Editing an antibody against a DUF6455 protein

The target is a DUF6455 domain-containing protein from Notoacmeibacter, possibly a single domain of it. Its site is mostly helical, mixing charged and hydrophobic side chains.

Target sequence: MGFFNRSEKHGDLVGAMMDRTGALDDERILRLSDSVLRTAWFRCQGCRQADACAEFLETGDADAPTPDYCQNKALMDSLAR

Starting antibody Fv: VH: EVQLVESGGGLVQPGGSLRLSCAASGFTISDYEMHWVRQAPGKGLEWVGLIIPEIGGTIYDPKFQDRATISADNSKNTAYLQMNSLRAEDTAVYYCARQKITSLDYWGQGTLVTVSS VL: DIQMTQSPSSLSASVGDRVTITCRASRDIYSRLNWYQQKPGKAPKVLIYYASSLEEGVPSRFSGSGSGTDYTLTISSLQPEDFATYYCLQTWLGSSTFGQGTKVEIK

This is the structural model for those sequences.
């Protein structure tokens, strides 16, 4: 069941959250190691707030900070510069 | 010298299980990500899944999610693939590979699993 | 899941020809794309990682390009030893997906 809720146009919730930061420009993404990305992915897979995250991504203000419940908040905040 | 050696292949009946080993030498598996990839005779490569042995995290292609288990024993420097409910289309050479940065830079030679009655 | 569509499925070319193989992802994979060469009876070898970076020891006639959803492997001057099957692999985030493969046959 979770696969349908997490198969938005931009894919996994981690990818959509990263997209909001602007870090998915070609050059910036090359500075992210696969280890960092996989760790972020695992944090998101264990997250109990996936529905709230999906709604935030659909309806949230583009300028809104990454939600406090997000286990990847530190990573997303570091990428948002 | 980096080497990966798969073992545990052979003939299995439909509905049975396989348990494959990938013994690594020349590097420590807990410093890397280890992948399983298979190839049916005359067909293309198919990604099965991976393990990050340091933390035990696994990711699977959804096609295998319900019947595959990847594990690692860091003290033996060995990764494992178990698959249950085997069918004829699971007949394939099974490879393990190490991920460096983003690429699978070292592969074993593969072990053949044949599923037939 | 990210789907990879690789084309063509096979091609025939002469020694010296320029060969181009493409992979298209069902969504942006942010240059997390690798190219592999496989000869009959052998395990695959990586040629290109991060879409365009040449693996050490790989001849410079191989190159990769592309971004977003569209990626290309080019062999600038085909050699007899390049007869093989080529695969792309996307590695963005979670699961990985191989393209279907391109068999390169020498005329």

All structures and effects on binding described here come from computation, not from experiment. Numbering runs sequentially along each chain. Antibody residues are marked heavy or light, and all others belong to the target. Each candidate is compared with the template, the best design so far, which is initially the starting Fv.

1. What follows from T to A at heavy position 58, R to K at light 27 and S to F at light 31? Prediction: affinity increases, and all three edits enter the template. Light R27 only grazes G11 and D12, whereas the lysine forms salt bridges with E8 and D12. Light F31 just reaches I29, and heavy 58 stays at the fringe of F42. The charge pairing is a plausible cause, though no edit is isolated.

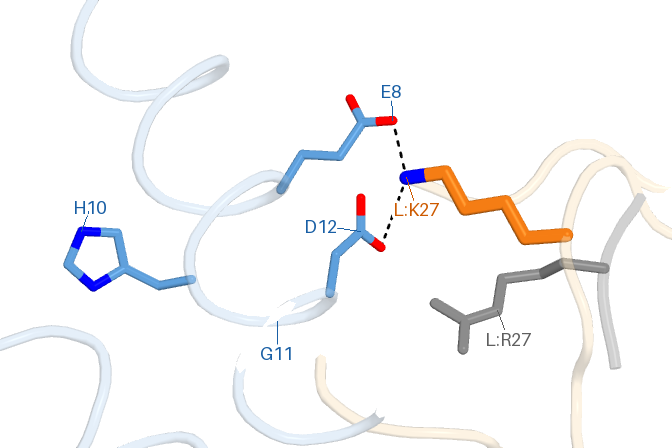
Light R to K at position 27 beside target E8 and D12, with the old side chain gray, the new one orange and target residues blue. Only one of the repeated predictions is pictured each time, with dashes for its possible hydrogen bonds; the discussion ignores those that don't recur across predictions.

2. What does I to L at heavy position 52 do? Prediction: affinity is essentially unchanged, so the template stays. Both isomers rest against F42, suggesting that this hydrophobic contact accepts either branching pattern.

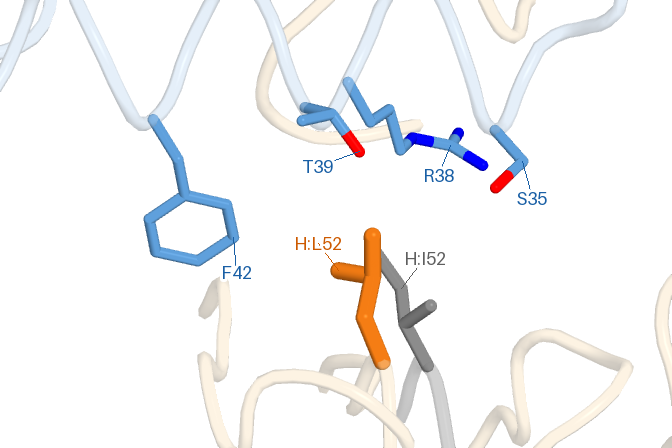
Heavy I to L at position 52, with target R38 and F42.

3. How does G to R at heavy position 57 fare with R to I at light 32? Prediction: neither gain nor loss, and neither edit is kept. Light I32 gives up the arginine's salt bridge with D34 and its hydrogen bonds to the I29 and L32 backbone. Meanwhile, heavy R57 lies against F42, which the glycine only brushes, and heavy I101 engages L30 and D34. These changes may offset each other.

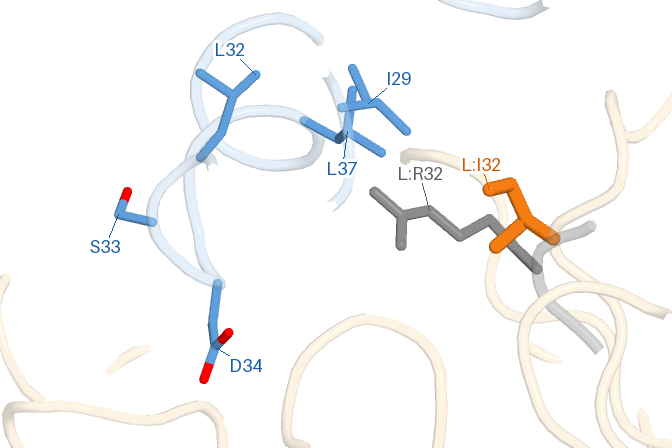
Light R to I at position 32, with target I29, L32 and D34.

4. What about three light edits, Y to W at position 50, L to Y at 93 and G to L at 94? Prediction: the calculation disfavors them, and the template stands. No reliable binding pose emerges, so contacts cannot explain the loss. In the template, light Y50 skims L30, light L93 meets L37 and W41, and light G94 sits near R38 and W41. Crowding where the glycine was is one possibility.

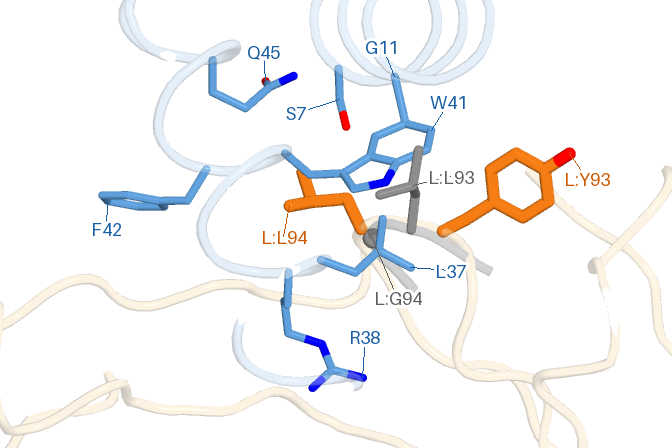
Light L to Y at position 93 and G to L at 94, with target L37, R38 and W41.

5. What happens with I to G at heavy position 101 and K to R at light 27? Prediction: binding stays about level, leaving the template as it is. Heavy 101 is marginal to D34 either way. Light R27 keeps the salt bridge with D12 but not E8, so pairing with both acids appears dispensable here.

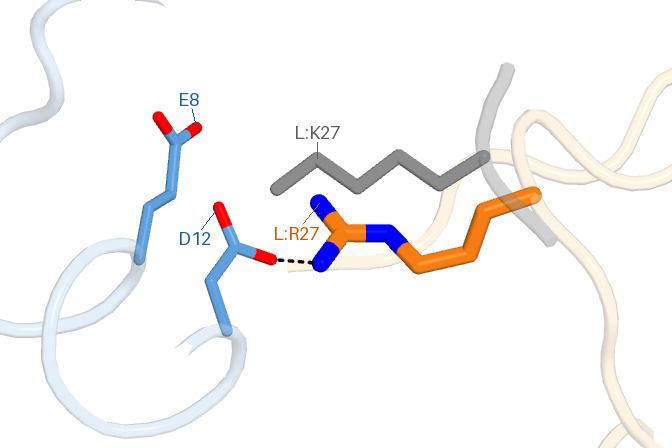
Light K to R at position 27, with target E8 and D12.

6. What comes of I to L at heavy position 52, I to V at heavy 55 and L to Q at light 93? Prediction: a gain, and this becomes the template. Heavy L52 touches R38 as well as F42, and heavy V55 settles onto F42, which the isoleucine only grazes. Light Q93 gives up L37, keeps W41 and hydrogen-bonds to R38 through its backbone. Since heavy L52 alone is neutral, the gain probably involves the other edits.

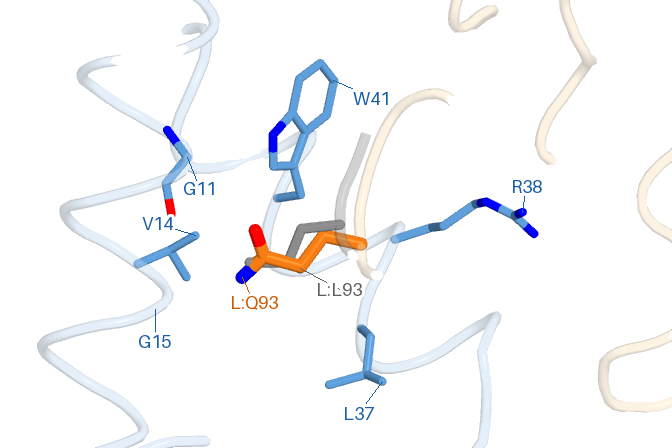
Light L to Q at position 93, with target L37, R38 and W41.

7. What is the effect of E to K at heavy position 33? Prediction: affinity decreases sharply, and the glutamate stays. Heavy E33 lies against S35 and forms a salt bridge with R38, while the lysine variant cannot be placed with confidence. Reversing the charge likely turns attraction to R38 into repulsion.

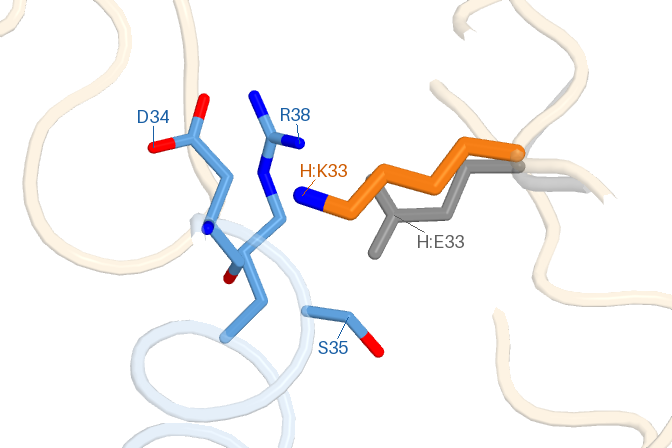
Heavy E to K at position 33, laid onto the template's pose, with target S35 and R38.

8. How do E to H at heavy position 54, Y to P at light 30 and R to P at light 32 fare? Prediction: a large loss, with no dependable pose, so none is retained. Heavy E54 is peripheral, but light Y30 covers L24 and I29, and light R32 pairs with D34. The prolines remove those side chains and may also distort the CDR-L1 loop.

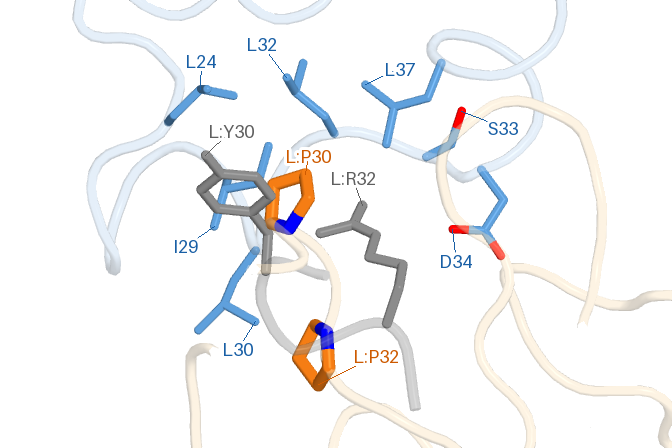
Light Y to P at position 30 and R to P at 32, laid onto the template's pose, with target L24, I29 and D34.

9. What does Q to Y at light position 93 bring? Prediction: no appreciable change, so glutamine remains. The tyrosine keeps W41, spreads across G11, V14, M18 and L37, and hydrogen-bonds to the G11 and G15 backbone. However, light K27 loses E8, and light F31 loses D26 and I29. A larger footprint in one place seems to cost contact elsewhere.

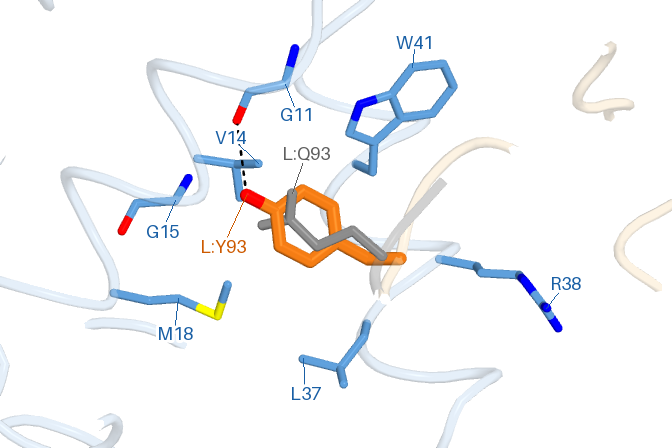
Light Q to Y at position 93, with target V14, M18, L37 and W41.

10. What results from Q to D at heavy position 99 with Y to W at light 50? Prediction: the pair is expected to enhance affinity, and both carry forward. Heavy Q99 hydrogen-bonds to D34 and R38, whereas the aspartate forms a salt bridge with R38, despite sitting near the like-charged D34. Light W50 turns glancing contacts into packing against L30 and L32 and a hydrogen bond to D34. Either edit could be responsible.

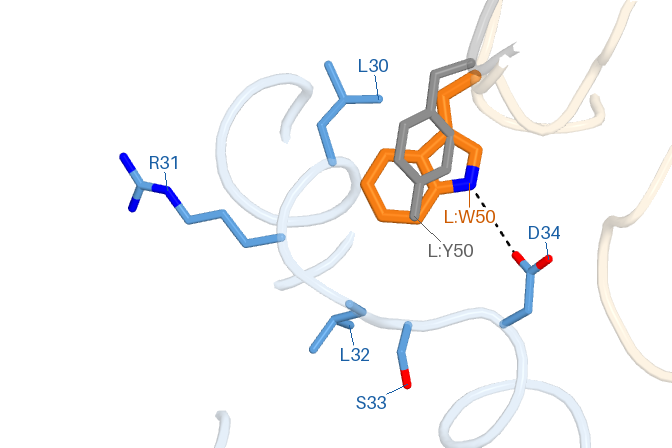
Light Y to W at position 50, with target L30, L32 and D34.

11. What about I to M at heavy position 59 and Y to G at light 30? Prediction: binding is greatly diminished, and the template holds. Heavy M59 keeps W41 and F42 and adds R38. Light G30 loses the tyrosine's contact with L24, while light F31 slips from D26. The missing ring, perhaps with a looser loop, is the likelier cause.

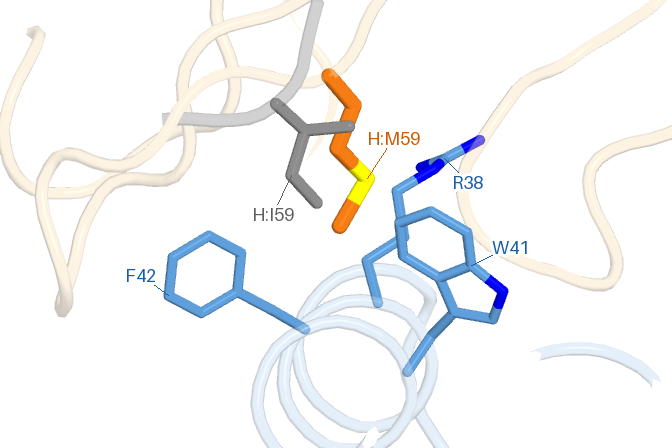
Heavy I to M at position 59, with target R38, W41 and F42.

12. What follows from L to T at heavy position 52 and D to G at heavy 99? Prediction: affinity decreases, and both edits are dropped. Heavy T52 no longer reaches R38 or F42, and heavy G99 cannot form the salt bridge with R38. New hydrogen bonds from heavy S103 to D34 and R38 apparently fail to compensate.

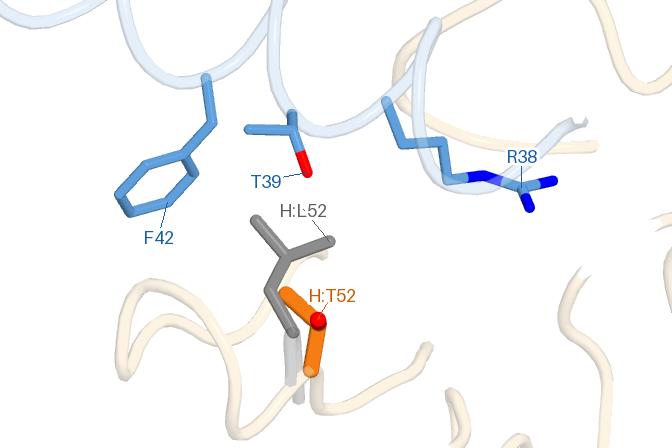
Heavy L to T at position 52, with target R38 and F42.

13. How does the calculation treat L to F at heavy position 52, A to V at heavy 58 and S to L at light 96? Prediction: they are strongly disfavored and are set aside. Heavy F52 still meets R38 and F42, and heavy 58 remains peripheral. Light L96 cannot make the serine's hydrogen bond to R38, and heavy I59 loses W41. Added bulk around R38 may disturb the fit.

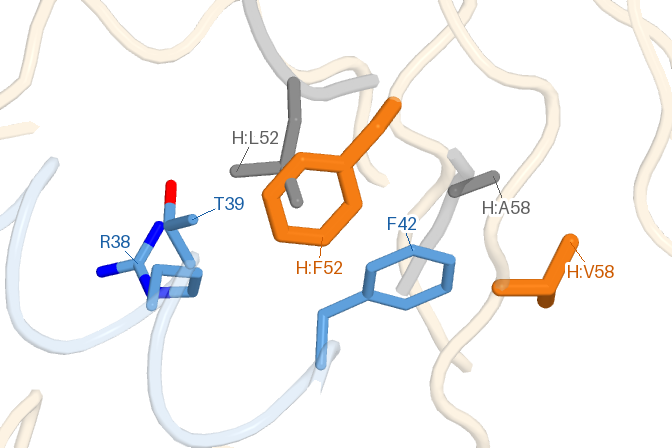
Heavy L to F at position 52 and A to V at 58, with target R38 and F42.

14. What does S to L at light position 95 do? Prediction: it is expected to boost binding, and it joins the template. The serine has no consistent partner, while the leucine lies against W41, probably burying more of that ring. Elsewhere, light K27 regains E8 and heavy E33 hydrogen-bonds to S35, although light G94 loses its backbone bond to R38.

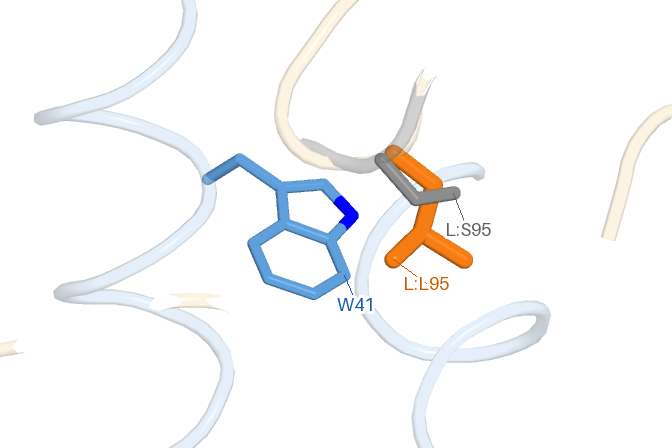
Light S to L at position 95, with target W41.

15. What comes of I to S at heavy position 59, T to I at heavy 102 and T to Y at light 91? Prediction: affinity drops steeply, so the template is retained. Heavy S59 still touches W41 and F42, but offers less hydrophobic surface. Heavy I102 loses a faint contact with D34, while light Y91 presses against that acid. Heavy L52 loses R38 and heavy V55 loses F42, suggesting a shifted fit.

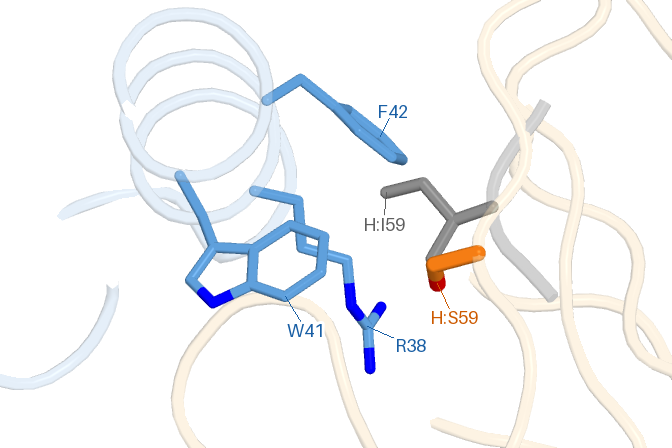
Heavy I to S at position 59, with target W41 and F42.

16. What is the effect of S to Y at light position 96? Prediction: it is expected to reduce affinity markedly, and serine stays. Light S96 sits at the edge of R38, and the tyrosine variant yields no trustworthy pose. Together with the leucine in candidate 13, this suggests little room here.

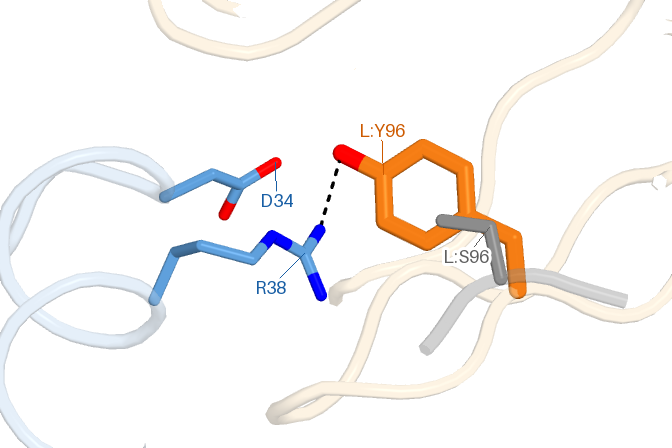
Light S to Y at position 96, with target D34 and R38.

17. What happens with I to W at heavy position 59, F to Y at light 31 and Q to E at light 93? Prediction: a loss, and none carries forward. Heavy W59 keeps F42 but loses W41. Light Y31 keeps L30 but loses D26 and I29. Light E93 stays on W41 without the glutamine's hydrogen bond to the G11 backbone, for which a carboxylate lacks a donor. Any of these could contribute.

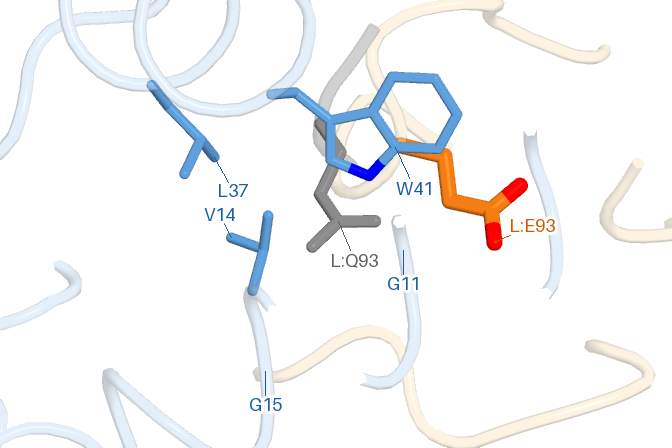
Light Q to E at position 93, with target G11 and W41.

18. How does D to E at heavy position 99 fare with Q to R at light 93? Prediction: affinity decreases substantially, and the template is unchanged. Heavy E99 still pairs with R38 near D34. Light R93 keeps G11 and W41 and adds a salt bridge with D12. Light F31 loses I29 and light W50 no longer rests on D34, but the contacts do not explain so large a loss.

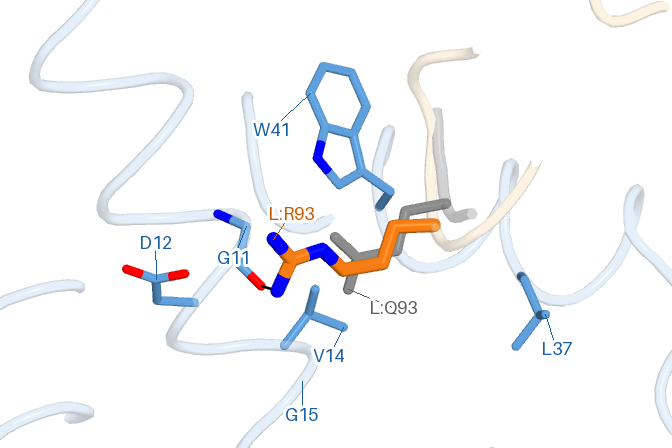
Light Q to R at position 93, with target G11, D12 and W41.

The best design overall is candidate 14, with a confidently modelled interface and predicted binding far better than the start's. Its edits leave heavy L52, V55, A58 and D99, and light K27, F31, W50, Q93 and L95.

Final antibody Fv: VH: EVQLVESGGGLVQPGGSLRLSCAASGFTISDYEMHWVRQAPGKGLEWVGLILPEVGGAIYDPKFQDRATISADNSKNTAYLQMNSLRAEDTAVYYCARDKITSLDYWGQGTLVTVSS VL: DIQMTQSPSSLSASVGDRVTITCRASKDIYFRLNWYQQKPGKAPKVLIYWASSLEEGVPSRFSGSGSGTDYTLTISSLQPEDFATYYCLQTWQGLSTFGQGTKVEIK

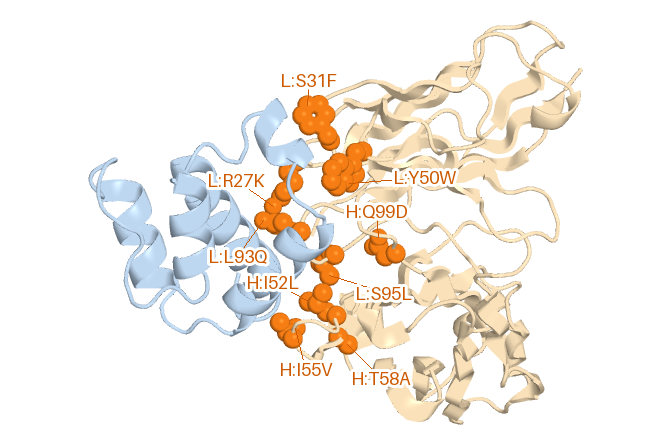
The final complex, with the target pale blue, the binder pale orange and side chains that differ from the start as orange spheres.

The predictions favor acids facing R38, with glutamate at heavy 33 and aspartate at heavy 99. They also favor medium-sized aliphatic side chains around W41 and F42, at heavy 52, 55 and 59 and light 95. Aromatic rings at light 30, 31, 50 and 92 cover the stretch from L24 to L37. Light 93 accepts glutamine or tyrosine beside W41. Lysine at light 27 and arginine at light 32 complement the target's acids, though each can be replaced in a neutral combination.

The clearest things to avoid, according to the calculations, are a positive charge at heavy 33 and bulk at light 96. Proline or glycine in CDR-L1, glycine at heavy 99, replacements for heavy I59 and charge at light 93 appear only in disfavored combinations, so they warrant caution without being individually to blame.